# Mutating an antibody Fv against a DUF309 protein

The target was a DUF309 domain-containing protein from Cyanobacteriota.

Target sequence, whose residues carry no prefix below: MDENIGLDLGIEQFNRQDFYACHDTLEAVWLEANPMEKNFYQGILQIAVAHYHLSNHNWRGAVTLLGEGIRRLRNFRPHHRGVDIENLFQTSALLLQDLQAIAPEKLPQWLDQASKEQLAPQIKVESK

Starting Fv, with heavy (H:) and light (L:) chains each numbered sequentially: VH: QVQLVQSGAEVKKPGSSVKVSCKASGGIFSRYYYSWVRQAPGQGLEWMGSINLLLGAINYAQKFQGRVTITADESTSTAYMELSSLRSEDTAVYYCARGLDYSFKHWGQGTLVTVSS VL: DIQMTQSPSSVSASVGDRVTITCRASQGENLPVNWYQQKPGKAPKLLIYATSILDSGVPSRFSGSGSGTDFTLTISSLQPEDFATYYCQQGYNPVTFGQGTKVEIK

Predicted structure:
């Protein structure tokens, strides 16, 4: 898949909460990416999978992949390939902190409250 | 493209063991669940167990606990299922499946294991 | 273990018909239920995951819904290629499948 088309599609999928599709799209890009770019794509797709697990009440999967994804994006801050990585990094780190502060069995109630407070994640892009 | 390619059909005697392989291509091998599901002739789908490579967890269906062993080899991107103490009722097609959780998005082609004397 | 009971066990329908298959879990809350299509001699194919999300490339005539212990797969306008057996599956450990529903074209 063309790298720019795949990145744009993956971001669009993420922003409409199609997290599994975002993972698949960005993994296809990741597979053929230059070694220097692999952590950029993997970091984003792991955050997407974390949100997929979150929506399915898998607390441990969500926390693990958020931590890994955040770590992989560290060196691409503040922006990379037109993506606001600083925002994604900071919002994901705050989400991780919030999840680590709740009991895993309370996740369904926490998610219901978060949905009512409009906490859907977004990847922001600069004008292209 | 994601592919799961399983080892070929096997004919086994009762009391023996079988080990089926599932080679994965495409994707980040160590970030998936690999699951084994069997189907006896004319029957439904039966989950045997899974390995969650992200967390290193292995879970088996109670029916197969003690007879099934699921492993993975990251260096060859291959998952394995070994079923011991085979009986005639173990005759089935054995599938491997892969997903981000227990939603089985990708399936191998299946491996027929026939147990007969 | 959560048992998944499908109904009907088989259905005979015409092209264009609306077909509904139900699956009931013996227990559980917030179950993610997946649906698979299987044609003779082939591996199952994922249609729906997380109860209601259509897998990529699956025709929009397929839909899933449910809450609590009651789950439904709907084919809004049956096509000849939809002849198959359908399985529900709940996505918690230990994983369990429904017994299957055979859809036959009249």
């Amino acid at each position: 898949m063309d790298e720019n088309i795949g990145l744009d599609l993956g971001i669009e999928q993420f922003n409409r909460q199609d997290f599994y599709a975002c993972h698949d799209t960005l993994e296809a890009v990741w597979l053929e990416a230059n070694p220097m770019e692999k952590n950029f794509y993997q970091g984003i797709l792991q955050i997407a999978v974390a949100h997929y697990h979150l929506s399915n009440h898998n607390w441990r999967g969500a926390v693990t992949l958020l931590g890994e994804g955040i770590r992989r994006l560290r060196n691409f801050r503040p922006h990379h390939r037109g993506v606001d990585i600083e925002n994604l990094f900071q919002t994901s780190a705050l989400l991780l902190q919030d999840l680590q502060a709740i009991a895993p069995e309370k996740l369904p109630q926490w998610l219901d409250q978060a949905s009512k407070e409009q906490l859907a994640p977004q990847i922001k892009v600069e004008s292209k | 493209q994601v592919q799961l390619v399983q080892s070929g059909a096997e004919v086994k005697k009762p009391g023996s063991s079988v080990k089926v392989s599932c080679k994965a291509s495409g994707g980040i091998f160590s970030r998936y669940y690999y699951s084994w599901v069997r189907q006896a002739p004319g029957q439904g789908l039966e989950w045997m167990g899974s390995i969650n490579l992200l967390l290193g967890a292995i879970n088996y269906a109670q029916k197969f606990q003690g007879r099934v062993t699921i492993t993975a080899d990251e260096s060859t991107s291959t998952a394995y299922m070994e079923l011991s103490s085979l009986r005639s009722e173990d005759t089935a097609v054995y599938y491997c499946a892969r997903g981000l959780d227990y939603s089985f998005k990708h399936w191998g082609q299946g491996t027929l294991v026939t147990v007969s004397s | 273990d959560i048992q998944m009971t499908q109904s009907p066990s088989s259905v005979s329908a015409s092209v264009g018909d609306r077909v509904t298959i139900t699956c009931r879990a013996s227990q559980g809350e917030n179950l993610p239920v997946n649906w698979y299509q299987q044609k003779p001699g082939k591996a199952p194919k994922l249609l729906i995951y997380a109860t209601s999300i259509l897998d990529s490339g699956v025709p929009s005539r397929f839909s899933g819904s449910g809450s609590g212990t009651d789950f439904t797969l709907t084919i809004s306008s049956l096509q000849p290629e939809d002849f198959a057996t359908y399985y529900c599956q709940q996505g918690y450990n230990p994983v369990t499948f429904g017994q299957g529903t055979k859809v036959e074209i009249k």

Every structure and every effect on binding described here was computed, not measured.

## Round 1: H:Ala57Glu

With H:Ala57Glu, the Fv was predicted to bind the target better. The alanine, in CDR-H2, had made no steady contact, whereas the longer, negatively charged glutamate formed a salt bridge with Arg60. That charge pair probably explained the gain. This variant became the template, the design on which further mutations were made.

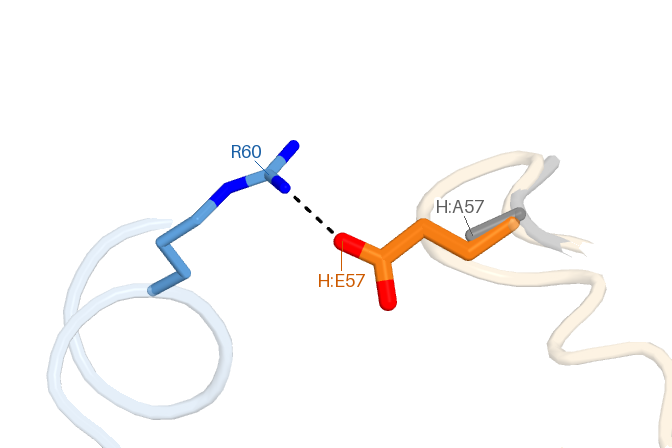
H:Ala57Glu beside Arg60, with the old side chain in gray, the new one in orange and the target in blue. Here and below, any dashes link polar atoms that lie close in one sampled model; a bond that most other predictions lack is treated as absent in the text.

## Round 2: H:Leu54His

When H:Leu54His was modeled, the complex was strongly destabilized. The CDR-H2 leucine had rested against Thr64 and Leu65. Histidine kept Leu65 but traded Thr64 for packing and a hydrogen bond with Glu68. Meanwhile, H:Arg31 swung from Glu68 to His23 and Glu27, and H:Leu55 left Arg60. A polar ring apparently suited this patch less well than an aliphatic side chain, and the template was kept.

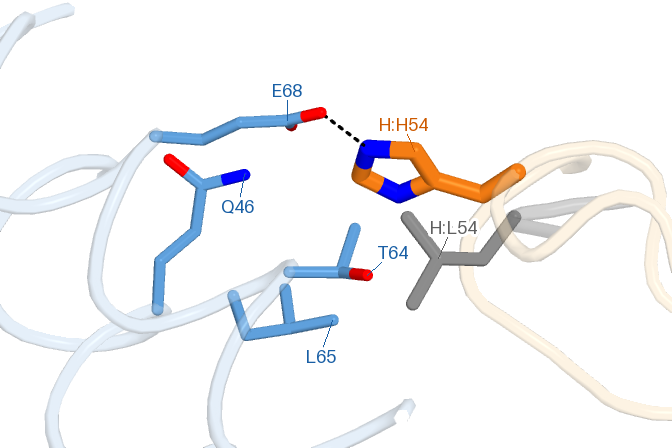
H:Leu54His with Gln46, Thr64, Leu65 and Glu68.

## Round 3: H:Leu53Ala

Relative to the template, H:Leu53Ala was predicted to be highly detrimental to binding, and it was dropped. Neither side chain at this CDR-H2 position touched the target steadily. Elsewhere, H:Arg31 gained packing on Gln46 and Leu65, and L:Asn30 lost His57. These shifts did not explain so large a loss; the leucine may have supported the shape of its loop.

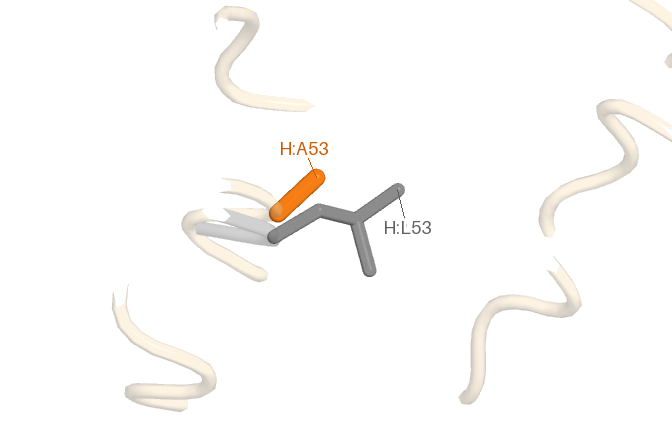
H:Leu53Ala, with no target residue near enough to be drawn.

## Round 4: H:Gly27Trp + H:Lys105Ile

With H:Gly27Trp + H:Lys105Ile, the Fv was expected to bind far worse, and no reliable complex emerged. The CDR-H1 glycine had only grazed Glu27, Trp30 and Leu31, while the CDR-H3 lysine had packed on Tyr20 and formed a salt bridge with Asp24. Tryptophan may have been too bulky, and isoleucine could not pair with a charge, but their effects could not be separated here. Neither was retained.

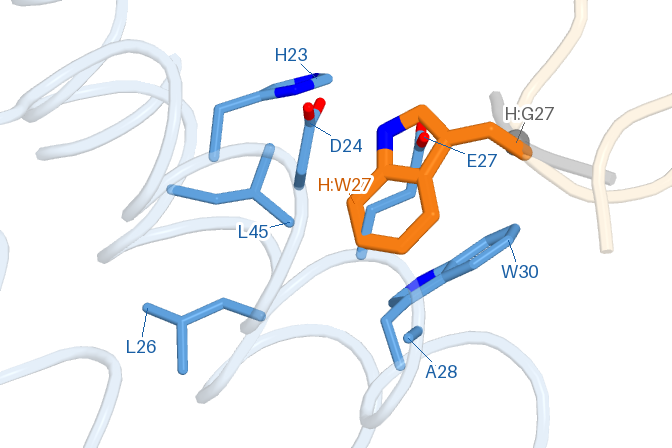
H:Gly27Trp, laid onto the template's pose, near His23, Asp24, Glu27, Trp30 and Leu45.

## Round 5: H:Leu55Phe + H:Ser103Gly

Modeling H:Leu55Phe + H:Ser103Gly greatly destabilized the complex. In CDR-H2, phenylalanine kept the leucine's contacts with Arg60 and Thr64 and added Gly61, but the Fv shifted on the target and H:Leu54 lost Thr64. In CDR-H3, glycine gave up the serine's light contact with Tyr20 and Tyr52. Either the larger ring or a more flexible loop could have been responsible, and both mutations were discarded.

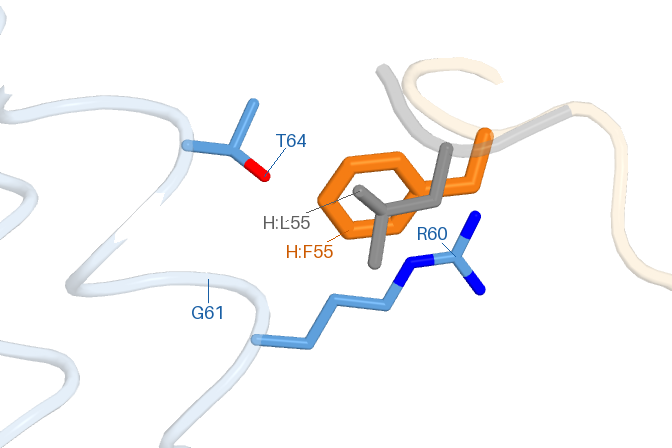
H:Leu55Phe with Arg60, Gly61 and Thr64.

## Round 6: H:Asp101Ile + H:Lys105Glu

The CDR-H3 pair H:Asp101Ile + H:Lys105Glu was judged likely to be very harmful to binding, and its complex could not be modeled with confidence. The aspartate had packed against Tyr52 and hydrogen-bonded to it. Isoleucine, which branches close to the backbone, may have fitted poorly there, while glutamate put a negative charge where lysine had paired with Asp24. The template stayed unchanged.

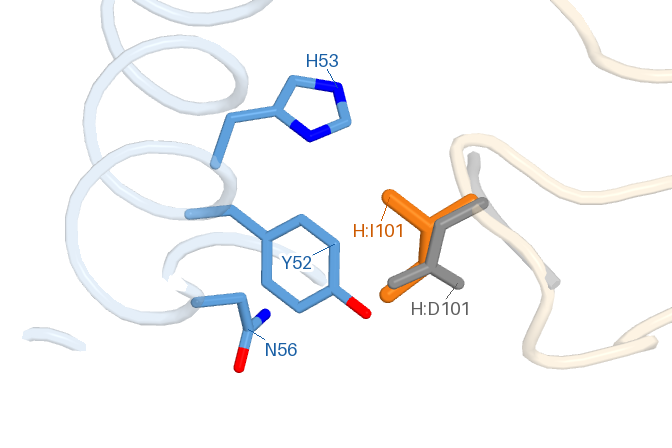
H:Asp101Ile, laid onto the template's pose, with Tyr52, His53 and Asn56.

## Round 7: H:Arg98Thr + L:Tyr49Glu

An Fv carrying H:Arg98Thr + L:Tyr49Glu was predicted to bind much worse and was set aside. The framework residue L:Tyr49 had lain against Tyr20 and Tyr52, whereas glutamate offered only a hydrogen bond to Tyr52. Losing aromatic packing was a plausible cause. Neither arginine nor threonine at H:98 made steady target contact, although that mutation could have disturbed the base of CDR-H3.

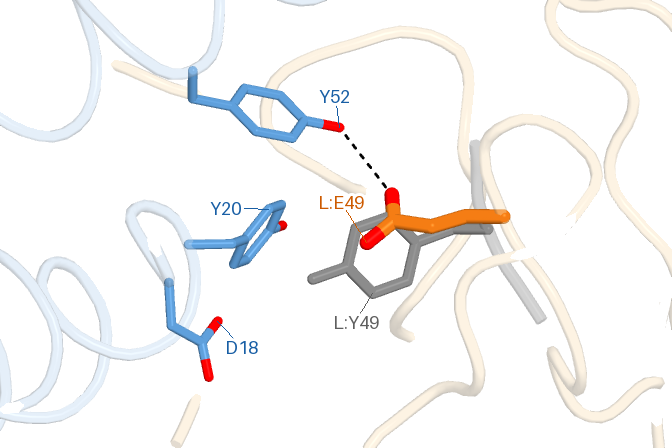
L:Tyr49Glu with Asp18, Tyr20 and Tyr52.

## Round 8: H:Ser103Ile

When H:Ser103Ile was modeled, the complex was severely destabilized, with no dependable placement of the Fv. The serine had only brushed Tyr20 and Tyr52, but light contact need not mean spare room. A bulky, branched side chain probably crowded this part of CDR-H3, and serine was kept.

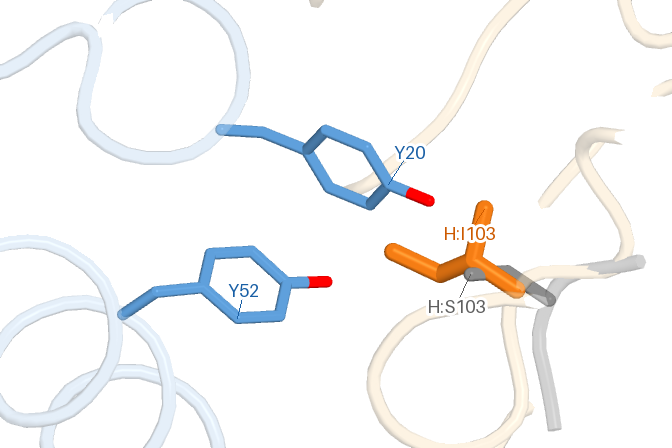
H:Ser103Ile with Tyr20 and Tyr52.

## Round 9: H:Asp101Pro

H:Asp101Pro was likely, by the prediction, to be far poorer for binding than the template. No confident complex formed, so nothing could be compared with the aspartate's packing and hydrogen bond to Tyr52. Proline restricts the backbone and lacks an amide hydrogen, and it may have distorted CDR-H3. It was not carried forward.

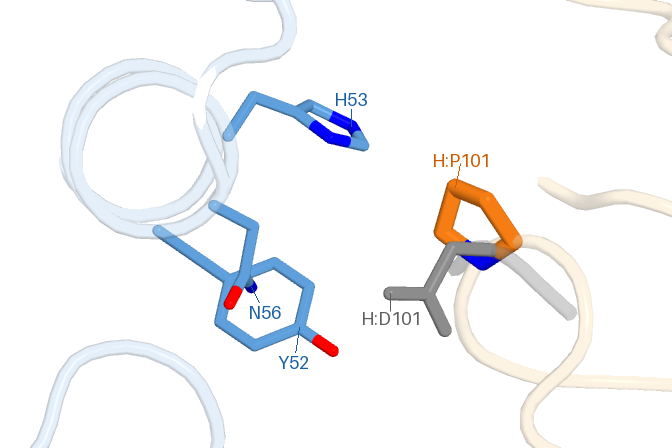
H:Asp101Pro, laid onto the template's pose, with Tyr52, His53 and Asn56.

## Round 10: H:Arg31Lys

With H:Arg31Lys, the Fv was expected to bind about equally well. In CDR-H1, lysine preserved the arginine's salt bridge with Glu68 and avoided its close approach to the like-charged Arg72, while H:Leu55 lost Thr64. The two positive side chains seemed largely interchangeable, and the template remained as it was.

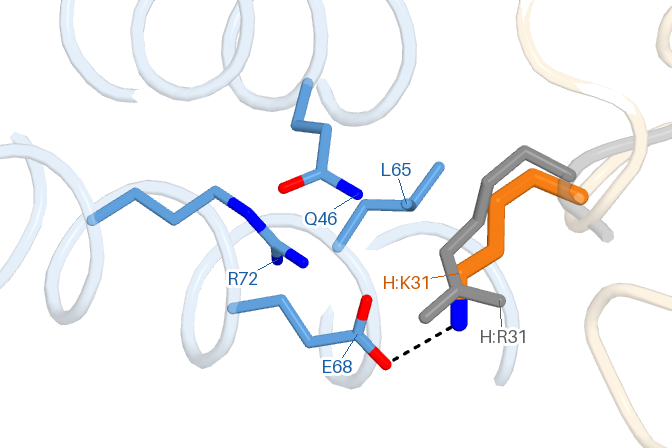
H:Arg31Lys with Gln46, Leu65, Glu68 and Arg72.

## Round 11: H:Arg31Ile + H:Asp101Met

When H:Arg31Ile + H:Asp101Met was modeled, the complex was stabilized. Isoleucine gave up the Glu68 salt bridge, removed the positive charge near Arg72, and packed on Gln46 and Leu65. Methionine lost the hydrogen bond to Tyr52 but lay along Tyr52, His53, Asn56 and Asn58. Unlike isoleucine or proline at H:101, it offered a flexible, unbranched chain.

Nearby, H:Tyr33 gained packing on His53 and a hydrogen bond to Asn58, and H:Tyr32 hydrogen-bonded to His23. Some contacts faded, including the H:Leu100 backbone bond to Tyr20. Broader packing probably outweighed the losses, though neither mutation could be credited alone. Both entered the template.

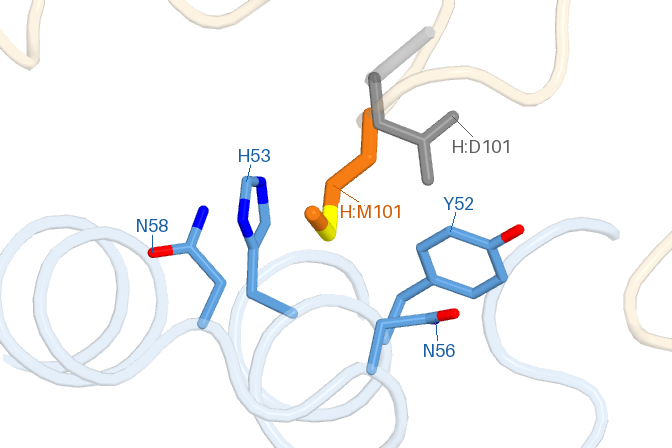
H:Asp101Met with Tyr52, His53, Asn56 and Asn58.

## Round 12: H:Leu100Pro + L:Tyr49Ser

Relative to the new template, H:Leu100Pro + L:Tyr49Ser was predicted to be detrimental to binding. In CDR-H3, proline kept the leucine's packing on Tyr20, His23 and Tyr52 and its backbone bond to His53, but did not reach Val49. Serine lost all the tyrosine's contacts: packing on Tyr20 and Tyr52, and a hydrogen bond to Asp18. Both smaller side chains presumably left surface uncovered, and neither was adopted.

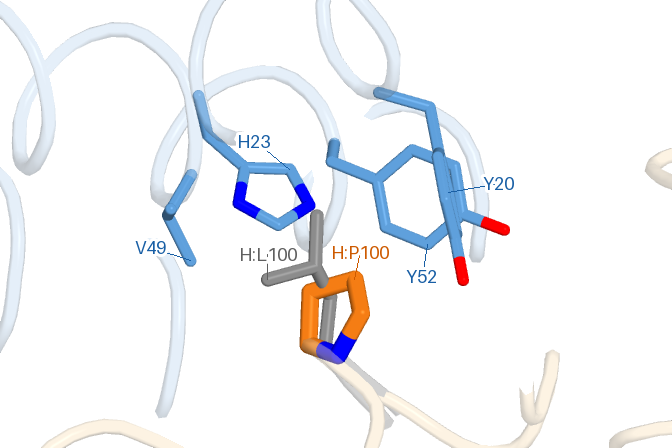
H:Leu100Pro with Tyr20, His23, Val49 and Tyr52.

## Round 13: H:Tyr32His + H:Leu54Ile

Given H:Tyr32His + H:Leu54Ile, the Fv was predicted to bind better. In CDR-H1, histidine retained the packing and hydrogen bond with His23 but not the tyrosine's bond to Glu27. Isoleucine covered Thr64 and Leu65 as leucine had, preserving the aliphatic character lost in round 2. The H:Leu100 backbone switched its hydrogen bond from His53 back to Tyr20, and H:Leu55 lost Gly61. These contacts did not clearly account for the gain, which may have reflected a subtler fit. Both mutations joined the template.

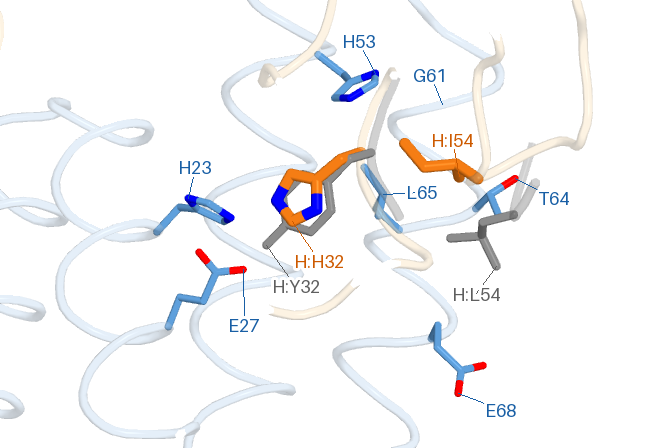
H:Tyr32His + H:Leu54Ile with His23, Glu27, His53, Thr64, Leu65 and Glu68.

## Round 14: H:Ser103Ala

In the model, H:Ser103Ala left the stability of the complex essentially unaffected. In this template, serine packed on Tyr20, bonded to it through the backbone, and hydrogen-bonded to Tyr52. Alanine lost only the last of these, while H:Met101 gained packing on Tyr52. Together with round 8, this suggested that small size mattered more than the hydroxyl. Serine stayed in the template.

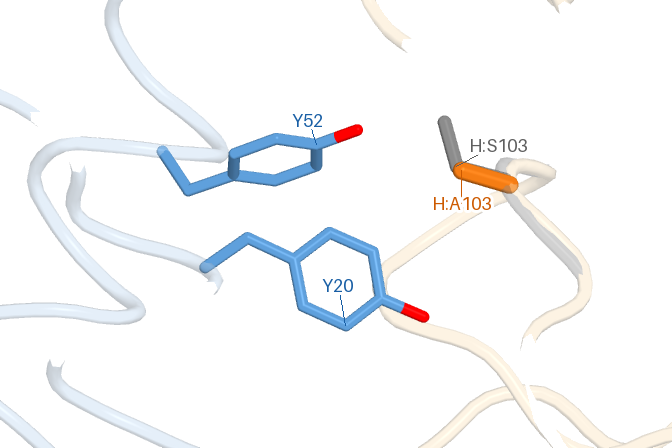
H:Ser103Ala with Tyr20 and Tyr52.

## Round 15: H:Lys105Ile

On its own, H:Lys105Ile was computed to be unfavorable for binding, and it was rejected. Isoleucine still packed on Tyr20 but lost the packing and salt bridge with Asp24, so the lysine's charge appeared useful. The loss was milder than in round 4, hinting that H:Gly27Trp had added damage there, although the templates differed.

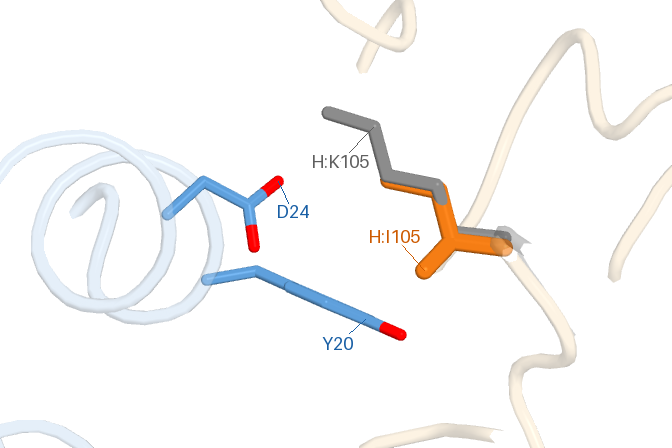
H:Lys105Ile with Tyr20 and Asp24.

## Round 16: H:Gly99Val

With H:Gly99Val, the Fv was expected to bind far worse. The CDR-H3 glycine had just skimmed Tyr20, and valine made no steady contact. H:Met101 gained Phe19 and Tyr20, and H:Ile28 gained Glu27, but H:Ile31 lost Leu65 and H:Tyr33 lost His53 and Asn58. Such scattered changes suggested that valine reshaped the loop and unsettled its neighbors. Glycine was retained.

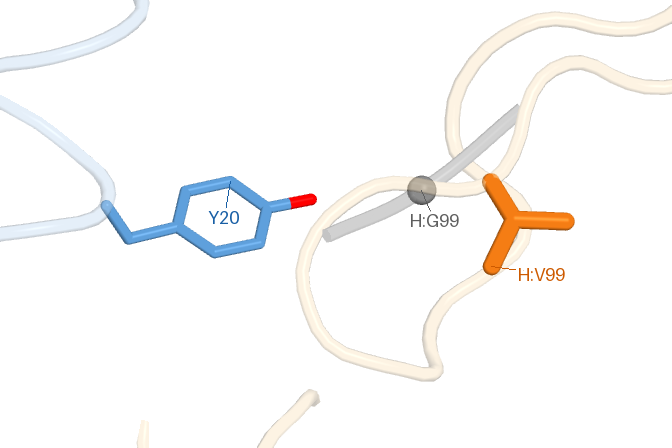
H:Gly99Val beside Tyr20.

## Round 17: L:Pro32Lys + L:Gly91Ser

When L:Pro32Lys + L:Gly91Ser was modeled, the complex was about as stable as before. In CDR-L1, lysine replaced the proline's packing on Asn56 with a hydrogen bond to the Ser55 backbone, perhaps an even trade. Position L:91, in CDR-L3, made no steady contact with either residue. The template was left unchanged.

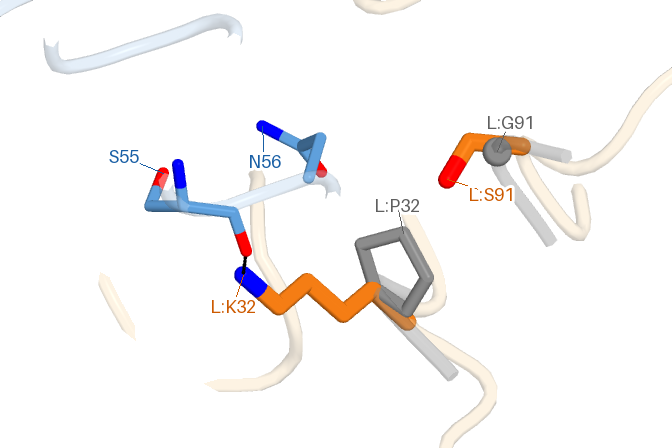
L:Pro32Lys + L:Gly91Ser with Ser55 and Asn56.

## The resulting design

The best design was the template from round 13, carrying H:Arg31Ile + H:Tyr32His + H:Leu54Ile + H:Ala57Glu + H:Asp101Met. Its interface was modeled with confidence, and it was predicted to bind far better than the starting Fv.

Its sequence: VH: QVQLVQSGAEVKKPGSSVKVSCKASGGIFSIHYYSWVRQAPGQGLEWMGSINLILGEINYAQKFQGRVTITADESTSTAYMELSSLRSEDTAVYYCARGLMYSFKHWGQGTLVTVSS VL: DIQMTQSPSSVSASVGDRVTITCRASQGENLPVNWYQQKPGKAPKLLIYATSILDSGVPSRFSGSGSGTDFTLTISSLQPEDFATYYCQQGYNPVTFGQGTKVEIK

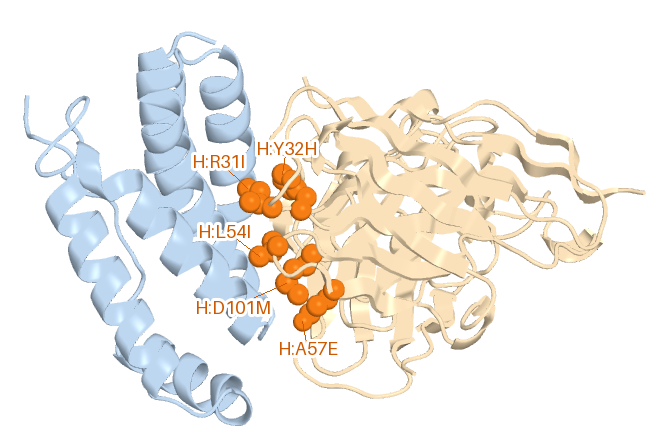
The whole final complex, with the target in pale blue, the Fv in pale orange and the side chains that differ from the start as orange spheres.

## What the predictions favored

The predictions favored nonpolar side chains over the target's helices. H:Ile28 covered Trp30, Gln42 and Leu45; H:Ile31 covered Gln46 and Leu65; and H:Ile54 and H:Leu55 shared Thr64. Around Tyr20 and Tyr52, the preferred arrangement combined leucine at H:100, an aromatic ring at L:49 and a small serine or alanine at H:103, with a flexible methionine at H:101 reaching His53, Asn56 and Asn58.

Opposite charges complemented this packing: H:Glu57 paired with Arg60, H:Lys105 with Asp24 and, in the final model, H:Arg98 with Glu27. H:His32 and H:Tyr33 added hydrogen bonds to His23 and Asn58.

The single mutations argued against histidine at H:54, proline at H:101, branched bulk at H:99 or H:103, and loss of the charge at H:105. They also argued against trimming H:Leu53, which seemed to matter without making any steady contact with the target.